Designing a minibinder against a BMC domain protein

The binder covers a patch of a BMC domain-containing protein from Mycobacteriales, where the face of a β-sheet meets a helix and the loop leading into it. The patch mixes hydrophobic side chains with histidines and charged groups.

Target sequence: MSEALGMIEVRGIASAVDAADAAVKSANVDVVGWKNVGSGIHAVFLRGDVGAVKAATDAAANSVGMLGSDLLVGVHVIARPHEDTQRLLDGYLGTAPAGRGKSA

The starting design, a helical minibinder of 76 residues: PEELIRKAVEILERASGKSSKERIEIVKEAVRFLRKEGMSALEVFRRLVKMIRETPKLRGISEREVFVAVLEVLDE

A model of the two together, with the target as the first chain:
């Protein structure tokens, strides 16, 4: 994993769509995944240059904040992800809420 | 093996009654312990999620908190 990784956690699917939209409009980033993490929380994942990821996550957080004060749960930016981070991310995204009985 | 799991459970029990932020820091301790014993990040994630699902005392810890903890330990 050579690019920065961004993660934006929000309440509600509308907030997640808004966050992803704001992120990609504000900077040159890719949305590389999205996960419903339970309790109404959704995580949106970004890849790109570290400056772009920081700008995108800031824009997304601001946009979600304008929708409601309790909708932003968390933001993480990892400038130089560990070599194992992509495997972890793939495992997390591959754990669909409805479909995984083998790795409880 | 079972000894590692028991030790990890002991660490995680300290998260009872804490805020989400504090729980993540305690989960990071368990992550570091298991990583030091040779487990991959993904194995640690999966094993800790299994522990919290199977152990009533640990039900206050969420899967997302485990993921964030593993992610942050890798970023150290």
């Amino acid at each position: 994993m050579s690019e920065a990784l961004g993660m934006i956690e929000v309440r509600g699917i509308a907030s997640a769509v808004d966050a992803a939209d704001a992120a990609v409009k504000s900077a040159n980033v890719d949305v590389v995944g999205w996960k419903n993490v339970g309790s109404g929380i959704h995580a949106v994942f970004l890849r790109g240059d570290v400056g772009a990821v920081k700008a995108a996550t800031d824009a997304a957080a601001n946009s979600v904040g304008m929708l409601g004060s309790d909708l932003l749960v968390g933001v993480h930016v990892i400038a130089r992800p560990h070599e194992d981070t992509q495997r972890l991310l793939d495992g997390y995204l591959g754990t669909a809420p409805a479909g995984r009985g083998k790795s409880a | 093996p079972e000894e590692l799991i028991r030790k990890a459970v002991e660490i995680l029990e300290r998260a009872s009654g804490k805020s989400s932020k504090e729980r993540i820091e305690i989960v990071k301790e368990a992550v570091r312990f298991l990583r030091k014993e040779g487990m991959s990040a993904l194995e640690v994630f999966r094993r800790l999620v299994k522990m919290i699902r199977e152990t009533p005392k640990l039900r206050g810890i969420s899967e997302r908190e485990v993921f964030v903890a593993v992610l942050e330990v890798l970023d150290e």

All structures and binding effects here are computed from modelled interfaces, and none is measured. Each step alters the incumbent, the best design so far, and is compared with it.

Q: Binder V70, in helix 4, rests on target L88. What does V70→A do?

A: The design is more likely to bind, by the model, and becomes the incumbent. Alanine still touches L88, and binder L74 now reaches it too, although binder R35 loses its salt bridge to target D84. The smaller side chain may let the helices settle closer together.

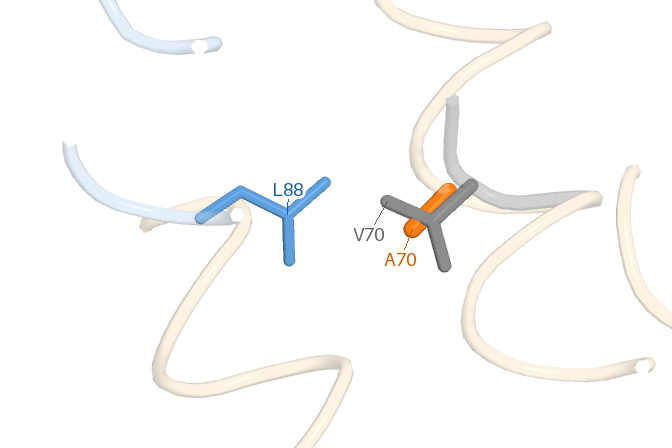
V70→A beside target L88, with the old side chain gray, the new one orange and target residues blue. Only one of the repeated predictions is pictured each time, with dashes for its possible hydrogen bonds; the text counts only contacts that most of the models share.

Q: In helix 4, binder F67 nestles among target M7, F45, L88, L89 and Y92, while binder E72 grazes target H76. What follows from F67→L with E72→D?

A: The model makes binding much less likely. Leucine keeps only Y92, aspartate has no steady partner, and binder A70 and L74 lose target L88. New contacts, including the restored R35 salt bridge, do not compensate. Leucine probably underfills the hydrophobic pocket, though the two substitutions cannot be separated.

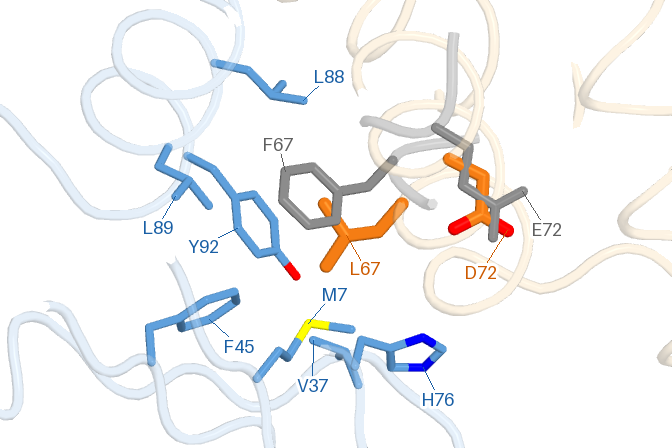
F67→L and E72→D with target M7, V37, F45, H76, L88, L89 and Y92.

Q: Binder L42, in helix 3, brushes target R87, L88 and G91, and binder L74, in helix 4, lies against target H82, D84, T85 and L88. How do L42→Y and L74→T fare together?

A: This variant is far less likely to bind, by the model, and has no reliable placement on the target. Tyrosine may crowd the target helix, or threonine may be too short and polar to replace leucine.

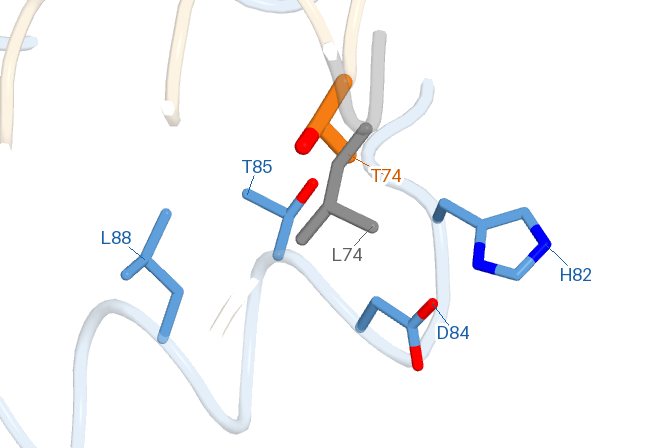
L74→T with target H82, D84, T85 and L88.

Q: What if binder F67, in its pocket between the target's sheet and helix, undergoes F67→R?

A: Binding becomes much less likely in the model, which finds no convincing complex. Burying a charge among hydrophobic side chains is probably costly.

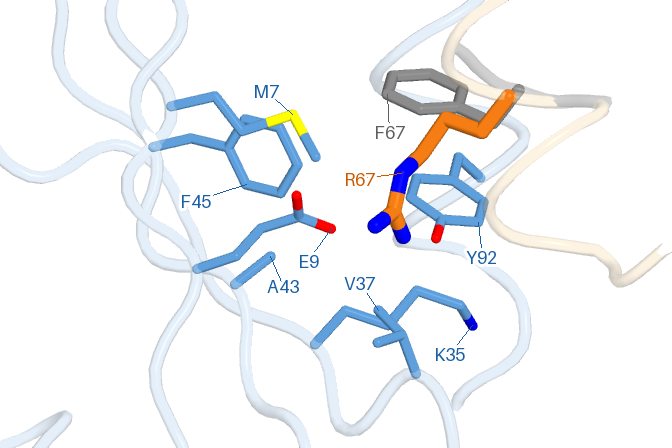
F67→R laid onto the incumbent's pose, with target M7, E9, K35, V37, A43, F45 and Y92.

Q: Binder E63, in helix 4, leans on target Y92. What comes of E63→L?

A: The model rates the design far less likely to bind. Leucine keeps Y92 and adds target T95, so the contacts do not explain the drop. Perhaps an acid suits this spot because target K35 is nearby.

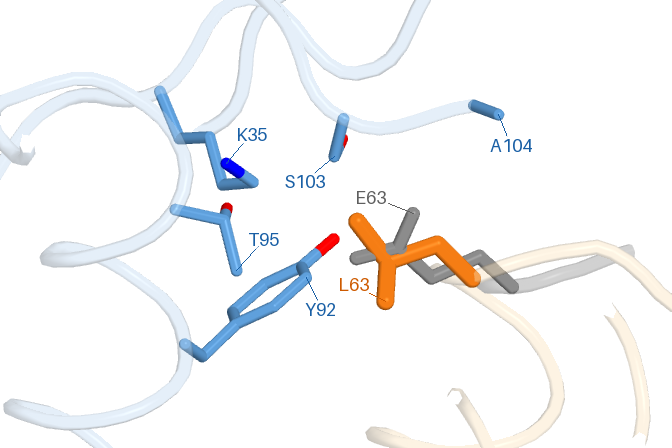
E63→L with target K35, Y92, T95, S103 and A104.

Q: Binder F45, in helix 3, spans target L88 and Y92. What is the effect of F45→V?

A: It is much less likely to bind, by the model. Valine holds L88 but loses Y92, suggesting that it lacks the ring's reach.

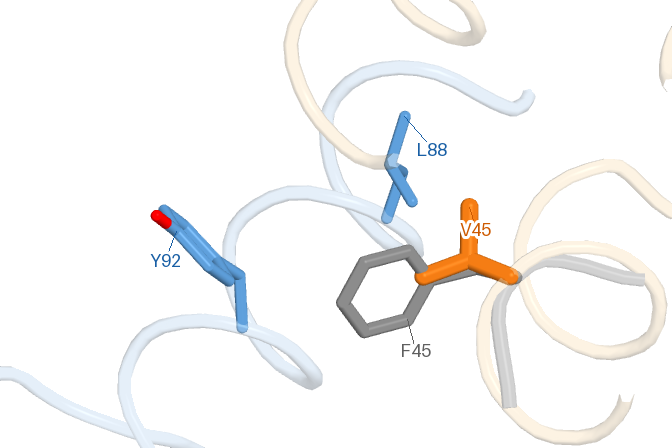
Binder F45→V with target L88 and Y92.

Q: And F45→E, replacing the same binder ring over target L88 and Y92?

A: Modelled binding is again far less likely. Glutamate also keeps only L88, and binder L74 slips off that residue. Both replacements lose Y92, which points to a need for a broad hydrophobic side chain.

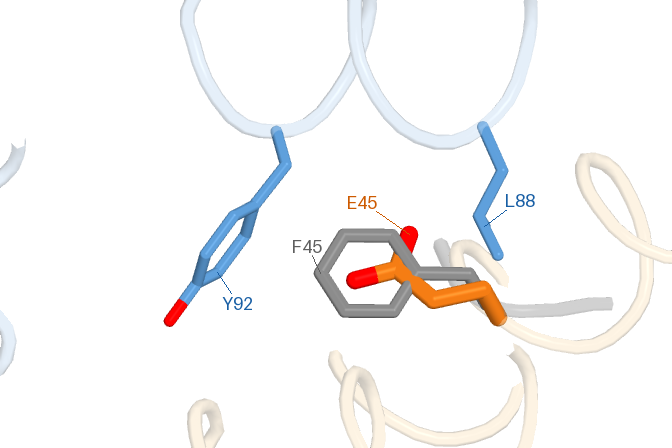
Binder F45→E with target L88 and Y92.

Q: Binder R64, in helix 4, forms a salt bridge with target E9 on the sheet, and binder F67 fills the neighbouring pocket. What happens with R64→D plus F67→L?

A: The model finds binding much less likely and cannot place the binder with confidence. Aspartate would face another negative charge, and leucine would offer the pocket less surface. Either could contribute.

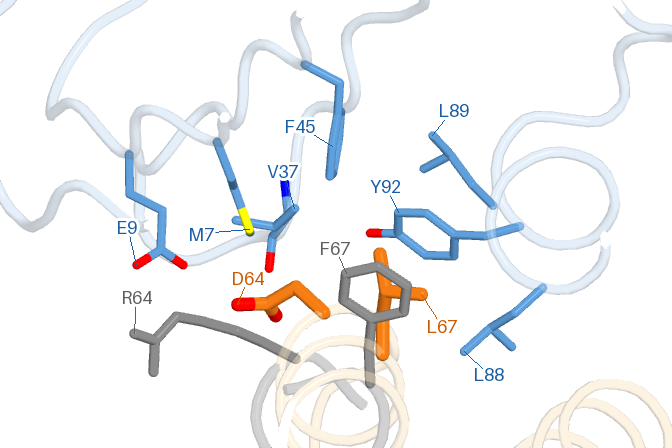
R64→D and F67→L with target M7, E9, V37, F45, L88, L89 and Y92.

Q: Binder R59 sits in a loop with no steady target partner, and binder A70 touches target L88. What do R59→A and A70→L bring?

A: The result is far less likely to bind, by the model, with no dependable binding geometry. Crowding by leucine would fit the earlier gain from shrinking position 70, but the loop substitution may also matter.

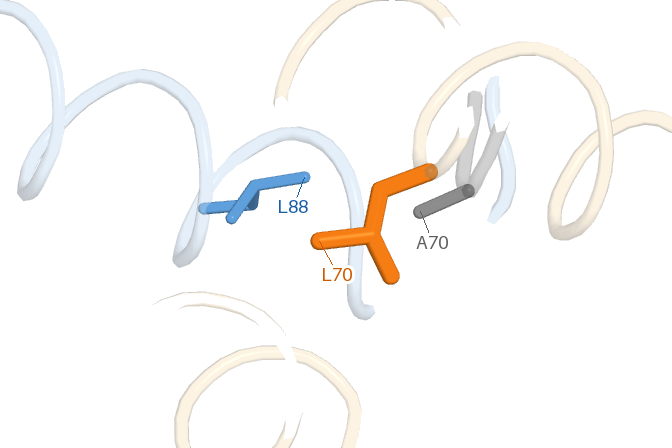
A70→L beside target L88.

Q: Binder R64 pairs with target E9. How does R64→L fare alone?

A: The predicted chance of binding falls steeply, and the binder's position becomes uncertain. Leucine cannot form the salt bridge, so the positive charge appears important even with binder F67 intact.

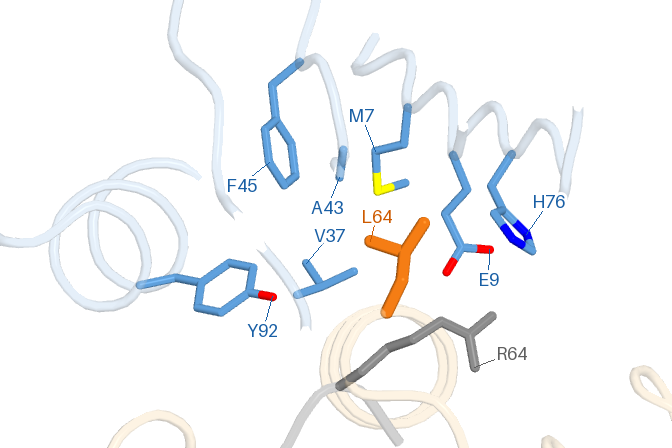
R64→L with target M7, E9, V37, A43, F45, H76 and Y92.

Q: Binder L74 meets target H82, D84, T85 and L88, where the loop enters the helix. What does L74→Y do?

A: By the model, the design is much less likely to bind, and no trustworthy complex emerges. A rigid ring may be too bulky here. Together with the threonine variant, this hints that leucine's size and shape matter.

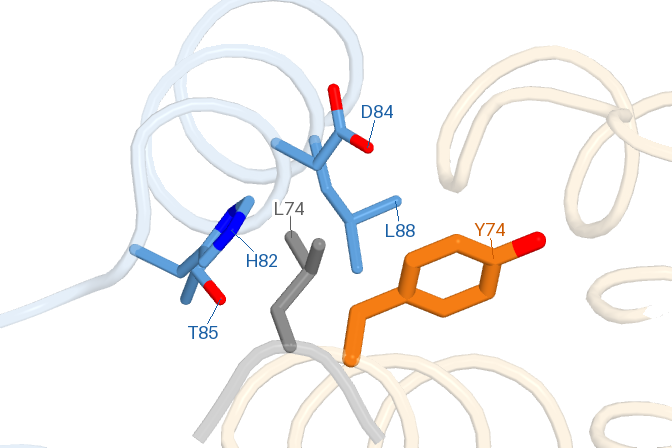
L74→Y with target H82, D84, T85 and L88.

Q: Binder D75, at the end of helix 4, touches target I78. What about D75→Y?

A: Binding is far less likely according to the model, which settles on no clear arrangement. Tyrosine may not fit beside the target loop that follows I78.

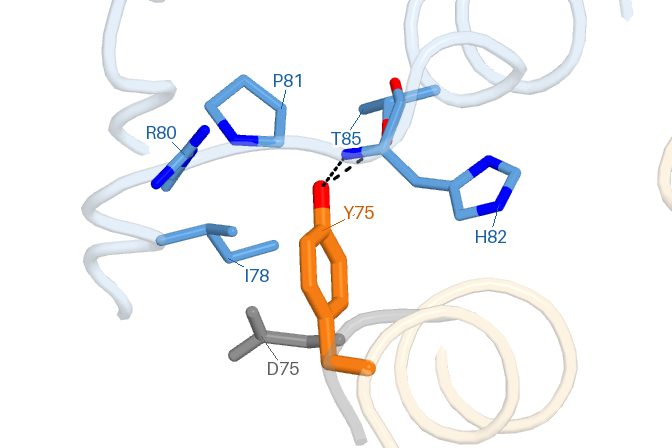
D75→Y with target I78, R80, P81, H82 and T85.

Q: Binder F67 contacts target M7, F45, L88, L89 and Y92. What results from F67→H?

A: The model judges binding much less likely and leaves the placement unresolved. Histidine is aromatic but smaller and more polar, so a ring alone seems insufficient for this pocket.

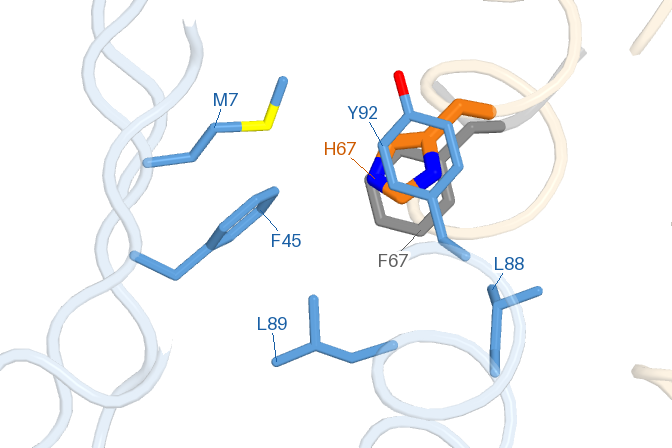
F67→H laid onto the incumbent's pose, with target M7, F45, L88, L89 and Y92.

Q: Binder V68, in helix 4, sits against target H76 on the sheet. What follows from V68→I?

A: This design is more likely to bind, by the model, and takes over as incumbent, keeping A70. Isoleucine retains H76 and reaches target M7, though binder L74 loses target L88. The extra carbon probably extends hydrophobic packing across the sheet.

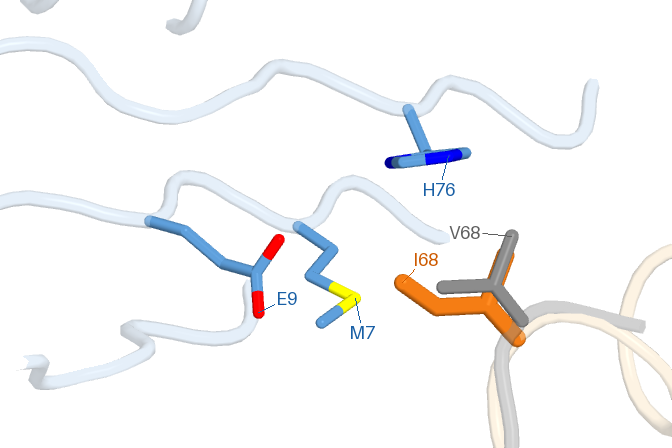
V68→I with target M7, E9 and H76.

Q: Binder L42 only skims target R87, L88 and G91. What is the effect of L42→K?

A: The model makes it far less likely to bind than the new incumbent. Lysine lies against R87, binder I68 loses target H76, and binder L71 gains target L88. Adjacent positive charges may be unfavorable, or leucine may help support the binder's own fold.

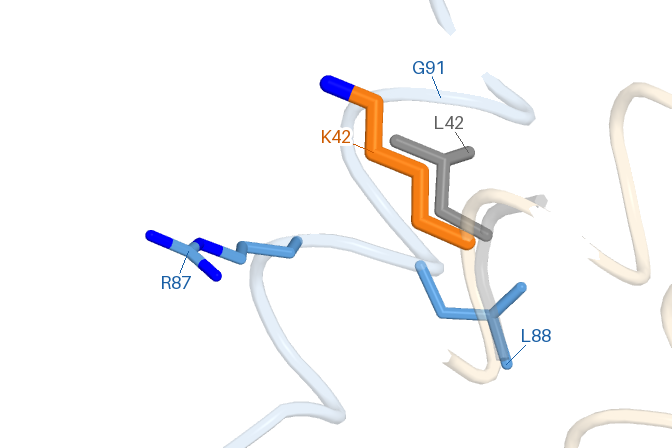
L42→K with target R87, L88 and G91.

Q: Binder F67 still occupies the pocket beside target M7 and Y92. How does F67→I fare?

A: It is much less likely to bind, by the model, and yields no credible complex. Isoleucine is hydrophobic but probably cannot fill the space as a broad, flat ring does.

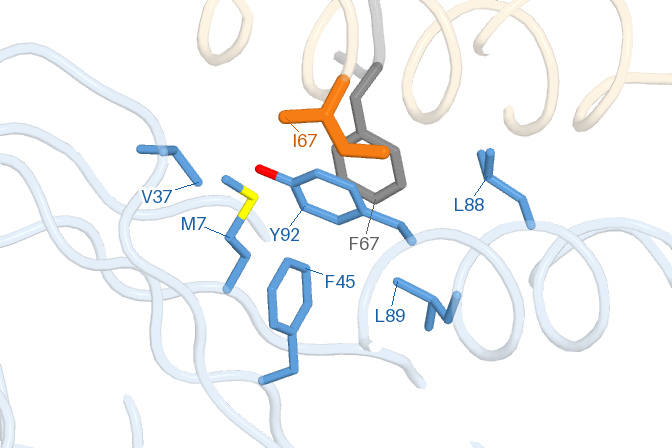
F67→I with target M7, V37, F45, L88, L89 and Y92.

Q: Binder V44, in helix 3, has no steady target contact, and binder D75 touches target I78. What comes of V44→I with D75→N?

A: The model finds this design more likely to bind, so it becomes the incumbent. Asparagine keeps I78 and adds hydrogen bonds to target T85 and the backbone of target H82, while binder L71 gains target L88. I44 still has no steady target partner. An amide can donate hydrogen bonds where aspartate cannot, a plausible reason for the gain, but neither substitution is tested alone.

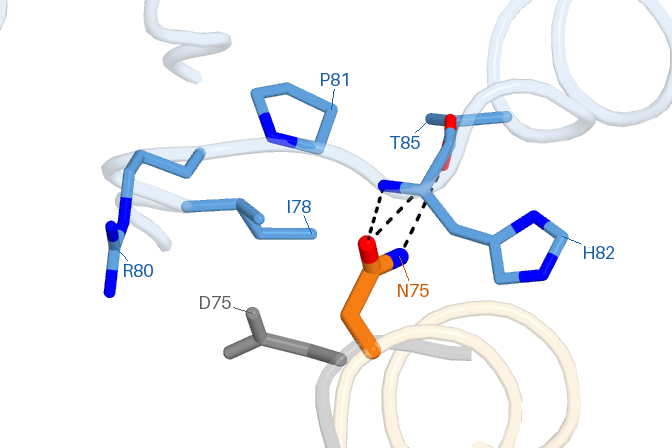
D75→N with target I78, R80, P81, H82 and T85.

The best design overall carries V44→I, V68→I, V70→A and D75→N. By the model, it is far more likely to bind than the starting design, and its interface is confidently predicted.

Final sequence: PEELIRKAVEILERASGKSSKERIEIVKEAVRFLRKEGMSALEIFRRLVKMIRETPKLRGISEREVFIAALEVLNE

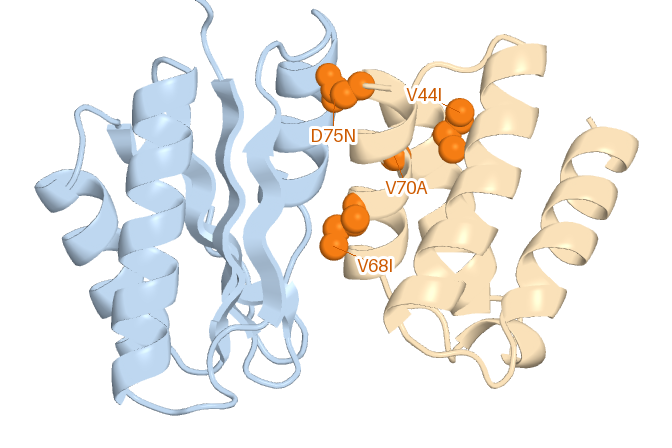
The whole final complex, with the target pale blue, the binder pale orange and side chains that differ from the start as orange spheres.

The predictions favor a hydrophobic centre built on two binder phenylalanines: F67 in the pocket of target M7, F45, L88, L89 and Y92, and binder F45 across target L88 and Y92. Around them, they favor a small binder A70 against target L88, binder I68 reaching target M7, and leucines at binder positions 42 and 74. Binder L71, never varied, covers target I78 and L88.

At the rim, the predictions favor complementary polar groups: binder R64 opposite target E9, binder E63 pairing with target K35 in the final complex, and binder N75 bonding to target H82 and T85. They argue against smaller or more polar replacements for either phenylalanine, leucine in place of the charges at binder positions 63 and 64, lysine at 42, and tyrosine at 74 or 75.